# Reading a nanobody interface through its mutations: a bacterial PaaK-like protein

The target, a bacterial phenylacetate-coenzyme A ligase PaaK-like adenylate-forming protein (possibly one domain of it): MFYPENVSIGLEQPEISVFITGKFVLEVVEDSRRDRRLAVTVELAPGVTPSDKIARIAGESILTHLLRLNSEFAAYVPPHRQAPEIRLRETGDPDHFPPGAKHRYTRG

The starting binder, a 121-residue nanobody: QVQLVESGGGSVQAGGSLRLSCAASGYTVSDATMAWFRQAPGKGDERVAVIFSFLGSTNYADSVKGRFTISQDNAKNTVYLQMNSLKPEDTALYYCASLDWGTYRGGWNNWGQGTQVTVSS

This is the structural model for those sequences.
């Protein structure tokens, strides 16, 4: 179950967009309790390294917009699974953001 | 290392008000996403309110919008839930939680033990 439009809106906000390229990958992952949850891998802008601060900004913006814009998500995803896992990768990461990638995409 | 301790619960008649407090130690509330949850008998957990400290925004469950307010006092490292116009259906164990976004994390990592709120008709 993916929410690419809501994630895109969250990542376009000025508080986070300065740190990122705008490209992202959505995946459904299992946590240690076998619960499925969303993982969002975000490509960092050139010269930006991963940090917990950037992960927090991205996470807060994504979750805020999921809750505001997607009533089904807000109503039916259990609250403890609503926060996505944020994964940060440097510009051009070959596993997720190979050269020539133009679009937001999902892996699943 | 991180502890969250709730207080302020009790019994109140419908229409009344209570203010819950969640005192944090071993962690700074302004560095986290903080929330209040509740659990009523026979129902699943409901996230009542969340404060996104970096963005400065809040979100509320539809059942409490306009009646409940989440806030922070950074000097006291404490999160509050002001509950007005209480209804019997607000009867629940209320507990706070903090979310640590850390890279490759995303989950409510710290939970308080809760404070009971009972609203009589």
């Amino acid at each position: 179950m993916f929410y690419p439009e809501n994630v895109s809106i969250g990542l376009e906000q000025p508080e986070i967009s300065v740190f990122i390229t705008g490209k992202f990958v959505l995946e459904v992952v299992e946590d240690s309790r076998r619960d499925r949850r969303l993982a969002v891998t975000v490509e960092l802008a050139p010269g930006v390294t991963p940090s917990d601060k950037i992960a927090r900004i991205a996470g807060e913006s994504i979750l805020t917009h999921l809750l505001r814009l997607n009533s089904e998500f807000a109503a039916y995803v259990p609250p403890h699974r609503q926060a996505p896992e944020i994964r940060l990768r440097e510009t051009g990461d070959p596993d997720h953001f190979p050269p020539g990638a133009k679009h937001r995409y999902t892996r699943g | 290392q991180v502890q969250l301790v709730e207080s302020g619960g009790g019994s109140v008649q419908a229409g009344g008000s209570l203010r819950l407090s969640c005192a944090a130690s071993g962690y700074t509330v302004s560095d986290a996403t903080m929330a209040w949850f509740r659990q009523a008998p026979g129902k699943g957990d409901e996230r009542v309110a969340v404060i996104f400290s970096f963005l400065g925004s809040t979100n509320y469950a539809d059942s409490v919008k306009g009646r409940f307010t989440i806030s922070q006092d950074n000097a006291k490292n404490t999160v509050y839930l002001q509950m007005n116009s209480l209804k019997p259906e607000d009867t629940a164990l209320y507990y706070c939680a903090s979310l640590d976004w850390g890279t490759y994390r995303g989950g409510w990592n710290n939970w308080g033990q809760g404070t009971q709120v009972t609203v009589s008709s």

The site includes the target's helical stretch from Asp52 to Leu67, loop residues Glu15 and Pro79 to Pro84, and strand residues Arg37, Glu85 and Ile86. Numbering is sequential along each chain, with no antibody scheme applied.

All structures and binding effects here are computed, and none is measured in a lab. Each candidate is built from, and compared with, the best design so far, called the working design.

## 1. Position 104

With aspartate in place of Tyr104 in CDR3, the nanobody is expected to be a stronger binder. Tyrosine's hydrogen bond to target Arg89 becomes a salt bridge, while the backbone pairing with target Ile86 and the contact with Arg87 remain. Binder Thr103 also gains a hold on target Leu88. These gains probably outweigh having target Glu85's negative charge nearby. This becomes the working design.

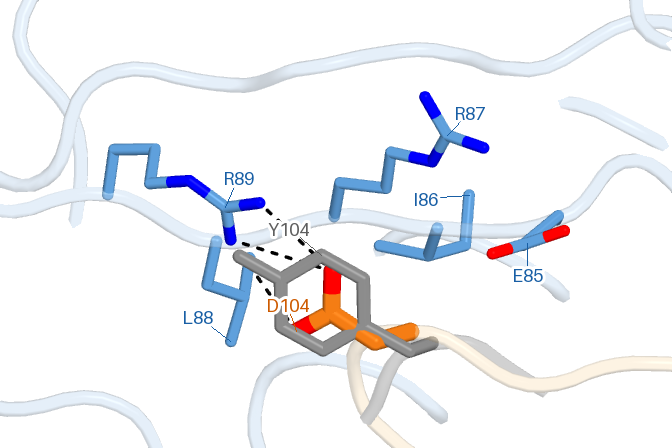
Aspartate in place of Tyr104 near target Glu85 to Arg89, with the old side chain gray, the new one orange and target residues blue. Each close-up shows one of several predicted models, with close polar atoms joined by dashes; the discussion ignores those that don't recur across predictions.

## 2. Positions 32 and 54

Valine in place of Ala32 (CDR1), together with alanine in place of Phe54 (CDR2), outperforms in silico. Either residue at 32 only grazes the target. Alanine at 54 gives up target Glu15 but keeps Arg56, Ile57 and the backbone hydrogen bond to Glu60. Binder Ser53 gains a hydrogen bond to target Arg56, so removing the ring may let CDR2 settle better, though neither mutation is tested alone. Both carry forward.

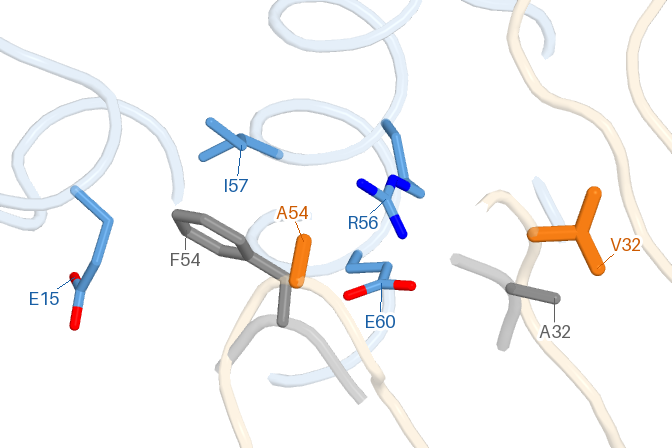
Valine at 32 and alanine at 54, with target Glu15, Arg56, Ile57 and Glu60.

## 3. Position 105

Histidine in place of Arg105 in CDR3 is predicted to be tolerated, with no real gain. Arginine only brushes target Glu85, and histidine's contacts are similarly faint, so there seems little to lose. The working design keeps arginine.

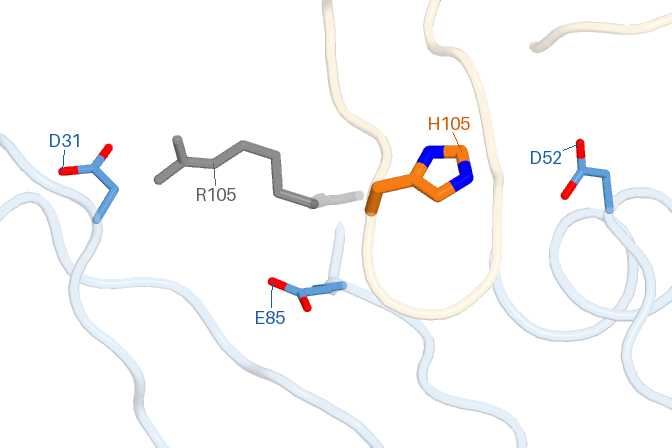
Histidine in place of Arg105, with target Asp31, Asp52 and Glu85.

## 4. Positions 33 and 104

Isoleucine in place of Thr33 (CDR1) and arginine in place of Asp104 make a candidate far less likely to bind, by the model. No reliable complex emerges. Isoleucine cannot make threonine's hydrogen bond to target Glu60, and arginine reverses the charge at 104, although Asp104 by now only skims target Glu85. Either could be responsible, and both are dropped.

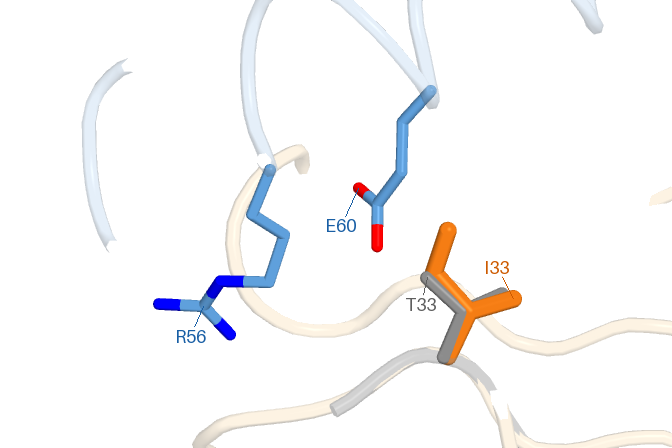
Isoleucine in place of Thr33, overlaid on the working design's pose near target Arg56 and Glu60.

## 5. Positions 55 and 102

Threonine in place of Leu55 (CDR2), with proline in place of Gly102 (CDR3), underperforms in silico. Leucine lies against target Glu15, Glu60 and Ser61, and its backbone hydrogen-bonds to Glu60. The shorter threonine loses both links to Glu60, while position 102 stays peripheral. That suggests the cost lies at 55. Neither is kept.

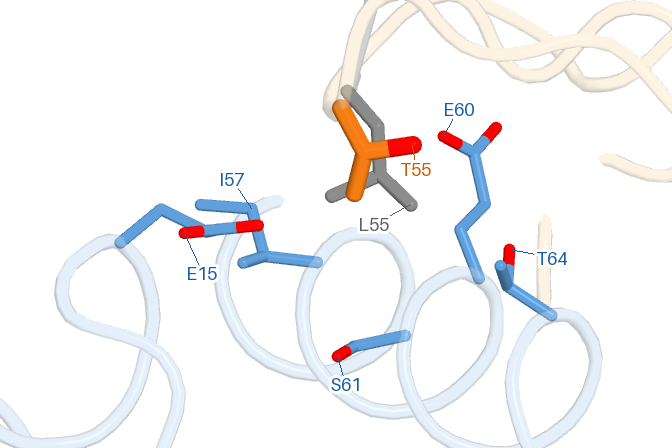
Threonine in place of Leu55, with target Glu15, Glu60 and Ser61.

## 6. Position 105

With proline in place of Arg105, predicted binding is essentially unchanged. The faint contact with target Glu85 disappears, again suggesting that this side chain contributes little here. Arginine stays.

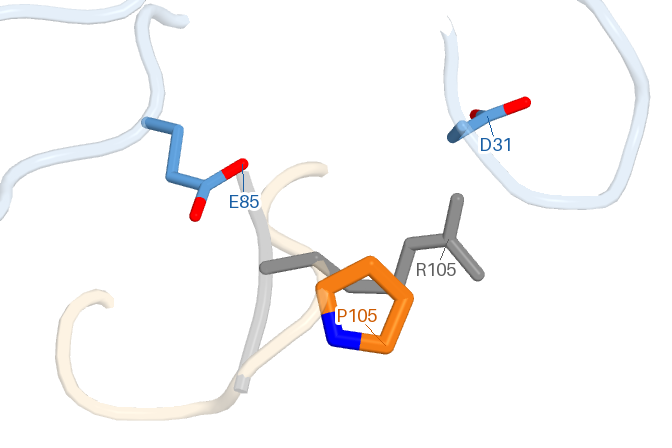
Proline in place of Arg105, with target Asp31 and Glu85.

## 7. Position 102

On its own, proline in place of Gly102 performs about the same in silico. Like glycine, it only grazes the target, though binder Thr103 gains a hydrogen bond to the backbone of target Ile86. It is not adopted, but it strengthens the case against threonine in candidate 5.

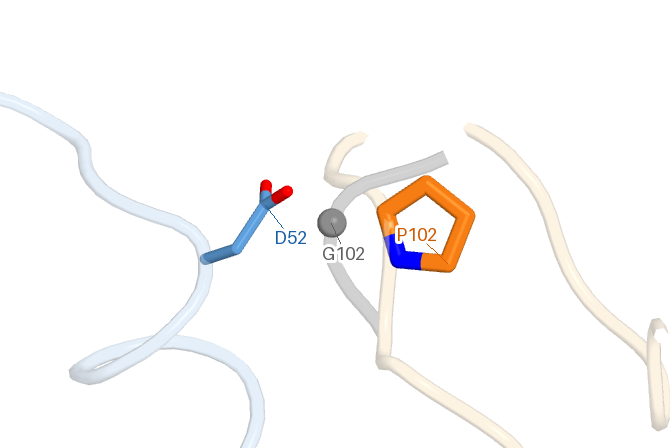
Proline in place of Gly102, beside target Asp52.

## 8. Positions 52 and 102

Serine in place of Phe52 (CDR2), plus isoleucine in place of Gly102, is predicted to be severely damaging. The model cannot place this nanobody with confidence. Phenylalanine covers target Glu60, Leu63 and Thr64, which a small polar serine is unlikely to manage. Bulk at 102 may also hurt, and both are discarded.

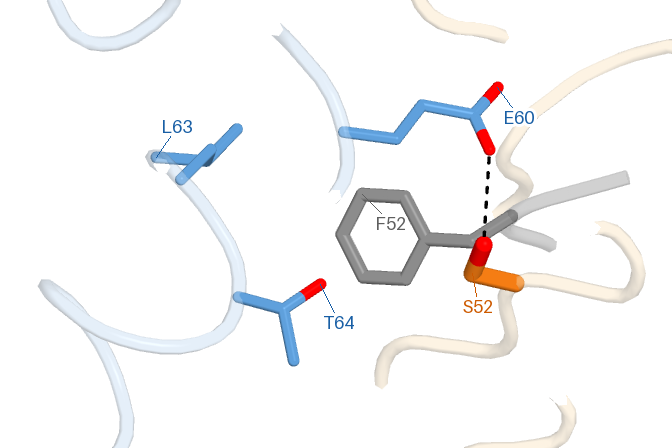
Serine in place of Phe52, with target Glu60, Leu63 and Thr64.

## 9. Positions 52 and 102

The candidate with isoleucine in place of Phe52 and alanine in place of Gly102 is expected to be a much weaker binder. Isoleucine reaches the same target residues as the ring, and alanine stays marginal. However, binder Ser53 loses its hydrogen bonds to target Arg56 and Glu60. The ring's shape may be what seats CDR2, though the two mutations are not separated. Neither carries forward.

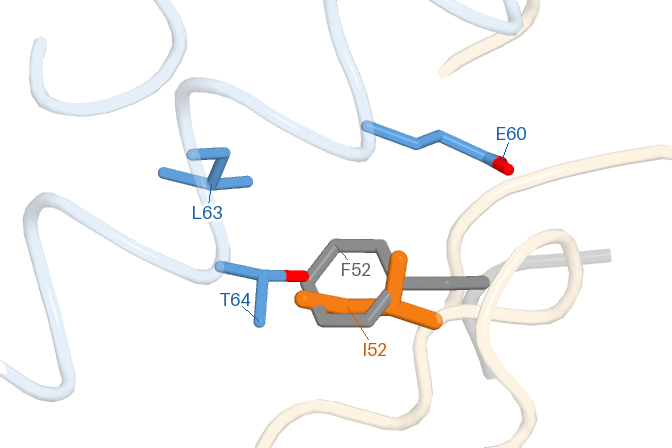
Isoleucine in place of Phe52, with target Glu60, Leu63 and Thr64.

## 10. Positions 55 and 105

Phenylalanine in place of Leu55 and methionine in place of Arg105 leave the nanobody about as likely to bind, by the model. The ring keeps leucine's contacts and adds target Gln13, Thr64 and His65, while methionine makes no lasting contact. Binder framework residues Phe37 and Arg47 lose packing, which may cancel the gain. The working design stands.

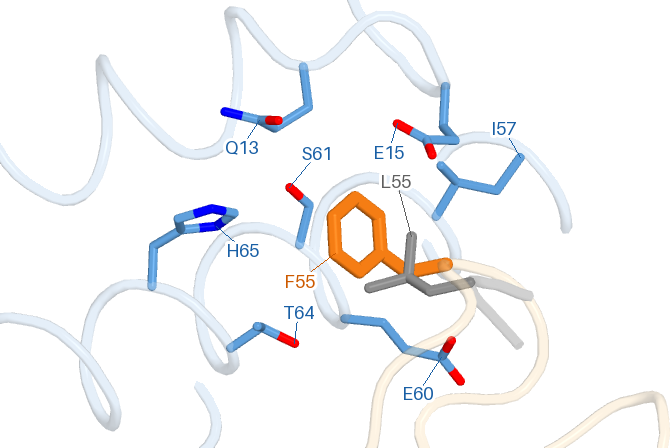
Phenylalanine in place of Leu55, with target Gln13, Glu15, Glu60, Ser61, Thr64 and His65.

## 11. Position 101

Tyrosine in place of Trp101 in CDR3 is predicted to be neutral. Tryptophan spans the target's helix and the Ala83 to Ile86 stretch. Tyrosine loses target Ala55 and Ala83, keeps Arg56, Gly59, Glu60, Pro84 and Ile86, and adds backbone pairing with Ile86. A smaller aromatic ring apparently suffices, but tryptophan stays.

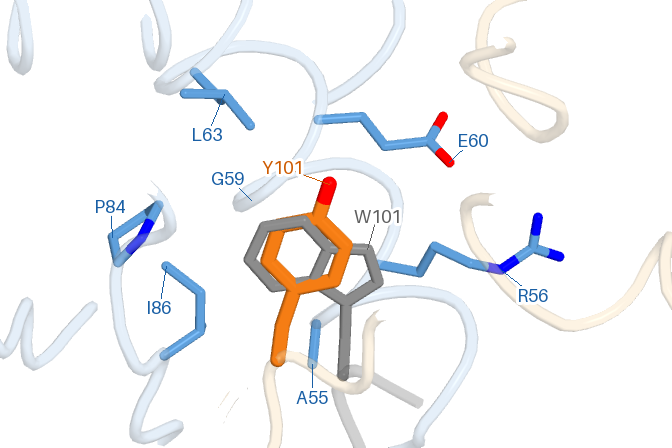
Tyrosine in place of Trp101, with target Arg56, Gly59, Glu60, Pro84 and Ile86.

## 12. Positions 53 and 102

With aspartate in place of Ser53 (CDR2) and valine in place of Gly102, expect a weaker binder. Serine hydrogen-bonds to target Arg56 and, through its backbone, to Glu60. Aspartate makes neither bond and forms no salt bridge with Arg56, perhaps because Glu60 repels it. Valine makes only glancing contacts. Both are dropped.

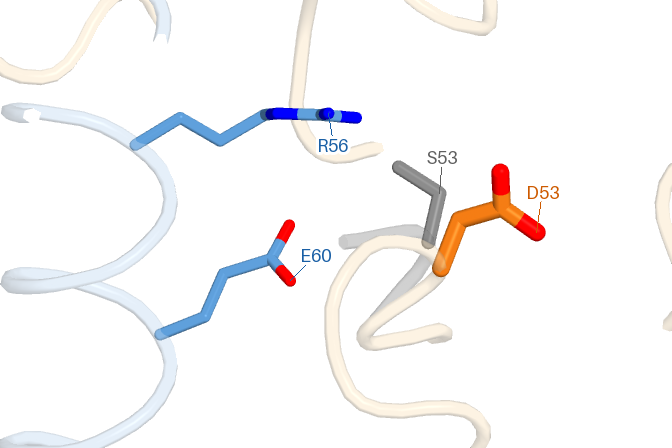
Aspartate in place of Ser53, with target Arg56 and Glu60.

## 13. Positions 30 and 53

Alanine in place of Ser30 (CDR1), paired with aspartate in place of Ser53, underperforms in silico. Alanine preserves the backbone hydrogen bond to target Arg56. Aspartate again loses serine's bonds, and binder Leu55 again loses its backbone bond to target Glu60. The repetition points to aspartate as the likely cause. Neither is kept.

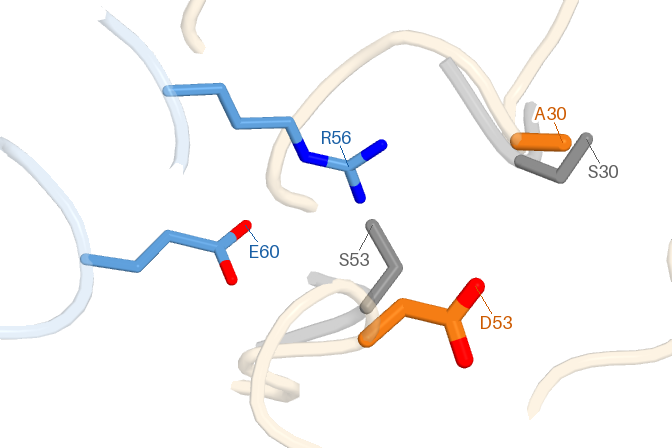
Alanine at 30 and aspartate at 53, with target Arg56 and Glu60.

## 14. Position 108

Serine in place of Trp108 in CDR3 is predicted to be damaging. Tryptophan rests against target His80, whereas serine finds no stable partner. Contacts gained elsewhere in CDR3 apparently cannot replace that ring packing, so tryptophan remains.

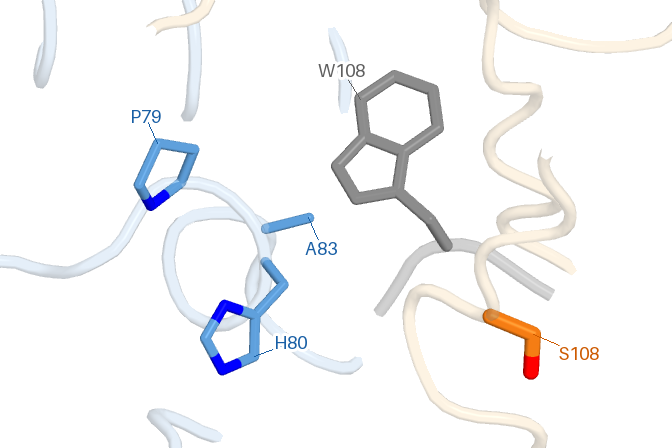
Serine in place of Trp108, with target Pro79, His80 and Ala83.

## 15. Position 33

Arginine in place of Thr33 makes binding far less likely, by the model, which finds no dependable pose. Pairing with target Glu60 might look attractive, but a long side chain probably cannot fit where threonine makes its short hydrogen bond. This position alone can undo the modelled complex, and threonine stays.

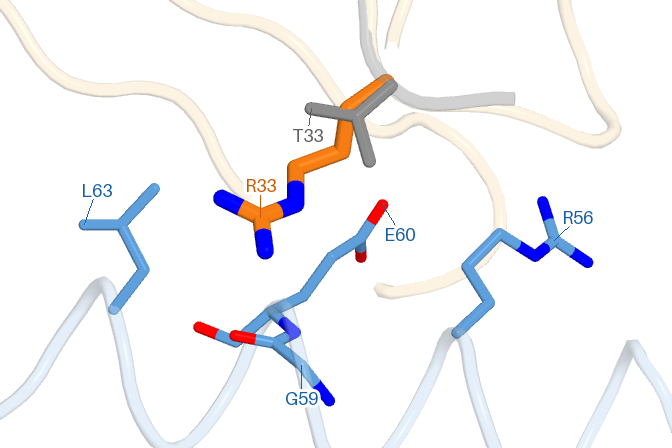
Arginine in place of Thr33, overlaid on the working design's pose near target Arg56, Gly59, Glu60 and Leu63.

## 16. Positions 31 and 101

Glutamate in place of Asp31 (CDR1), with aspartate in place of Trp101, is expected to give a weaker binder. Position 31 only brushes target Arg56 either way. Aspartate at 101 forms a salt bridge with that arginine, but tryptophan's broad packing vanishes and the pose shifts. The charge pair seems a poor trade for the ring, and both mutations are discarded.

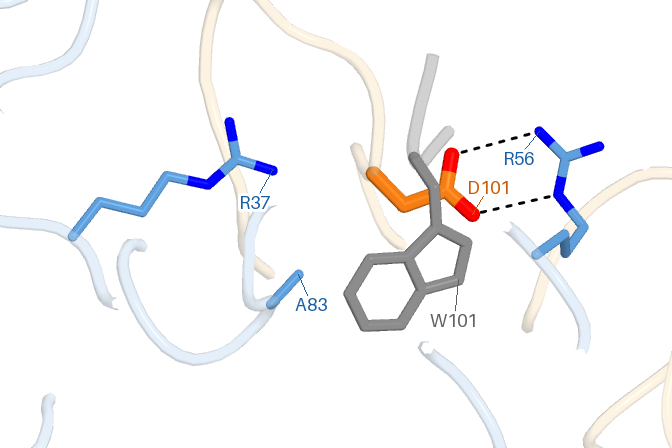
Aspartate in place of Trp101 near target Arg37, Arg56 and Ala83, with the earlier binder overlaid on the new pose.

## 17. Positions 55 and 59

In CDR2, alanine in place of Leu55 and phenylalanine in place of Asn59 underperform badly in silico. Alanine loses target Glu15 but keeps Glu60 and Ser61, while phenylalanine firms up a faint contact with target Leu67. These modest changes do not explain so large a drop. Neither is kept.

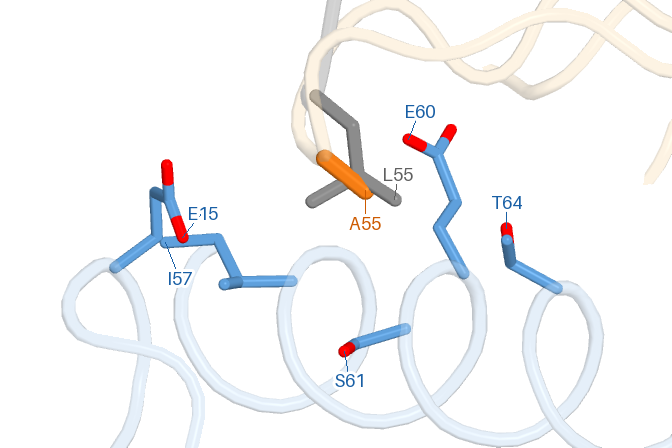
Alanine in place of Leu55, with target Glu15, Glu60 and Ser61.

## 18. Positions 28 and 107

Serine in place of Thr28 (CDR1), together with leucine in place of Gly107 (CDR3), is predicted to be advantageous. Position 28 has no steady partner before or after. Where glycine only skims the surface, leucine leans on target Arg37, plausibly along its hydrocarbon stem, and binder Arg105 now lies against target Glu85. Leucine is the likelier contributor, but it is not tested alone. Both join the working design.

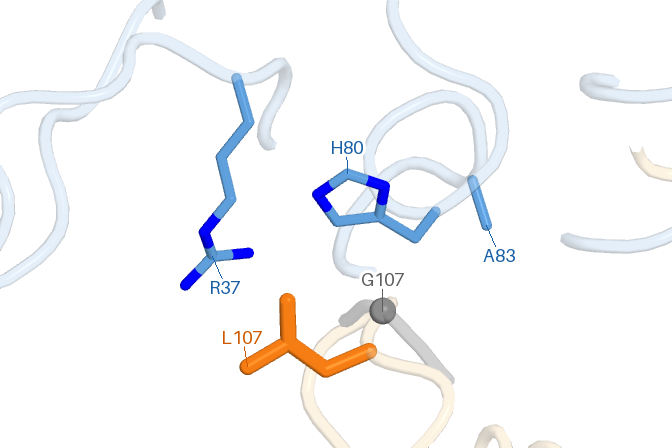
Leucine in place of Gly107, with target Arg37, His80 and Ala83.

## 19. Positions 55 and 106

Isoleucine in place of Leu55 and proline in place of Gly106 (CDR3) are predicted to be tolerated, without improvement. Isoleucine keeps leucine's partners, adding target Thr64 and a backbone bond to Glu60. Proline turns glycine's light contacts into packing against target Arg37, Ala83 and Glu85. Hydrogen bonds lost by binder Arg47 and Arg105 may offset this. The working design is unchanged.

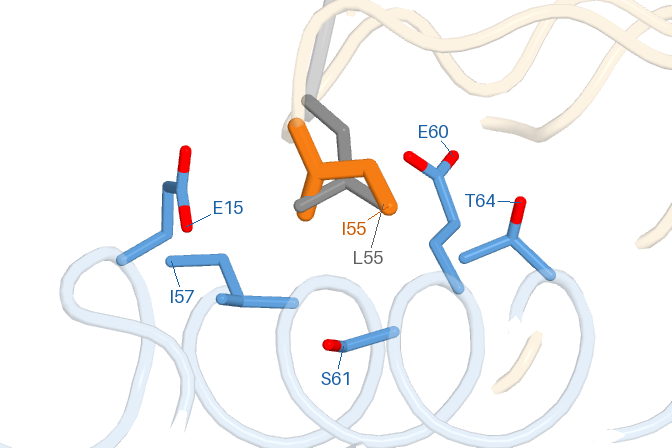
Isoleucine in place of Leu55, with target Glu15, Glu60, Ser61 and Thr64.

## The final design

Candidate 18 is the best overall, carrying Ser28, Val32, Ala54, Asp104 and Leu107. It far outperforms the start in silico, with a confidently modelled interface.

Its sequence: QVQLVESGGGSVQAGGSLRLSCAASGYSVSDVTMAWFRQAPGKGDERVAVIFSALGSTNYADSVKGRFTISQDNAKNTVYLQMNSLKPEDTALYYCASLDWGTDRGLWNNWGQGTQVTVSS

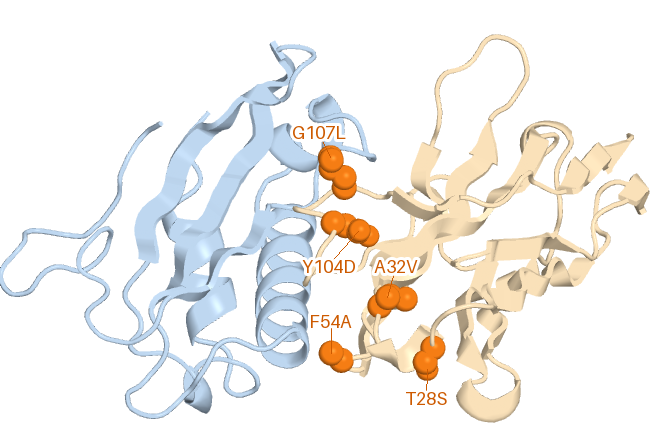
The final complex, with the target pale blue, the binder pale orange and side chains that differ from the start as orange spheres.

## What this target wants

The predictions favor small hydroxyl side chains facing the target's helix: binder Thr33 for target Glu60 and Ser53 for Arg56. Around them, they favor aromatic rings: phenylalanine at 52 over target Leu63 and Thr64, tryptophan or tyrosine at 101 between the helix and Ile86, and tryptophan at 108 against His80.

Binder position 55 appears to need a sizeable hydrophobic residue, such as leucine, isoleucine or phenylalanine. Aspartate is favored over tyrosine at 104, although its salt bridge does not persist in the final model. Alanine at 54 and leucine at 107 look useful, each with a companion mutation, while 105 is permissive.

The predictions argue against replacing those rings with non-aromatic residues, shrinking 55, or putting arginine at 33 or aspartate at 53. A nearby opposite charge or an extra contact is not enough on its own to improve predicted binding.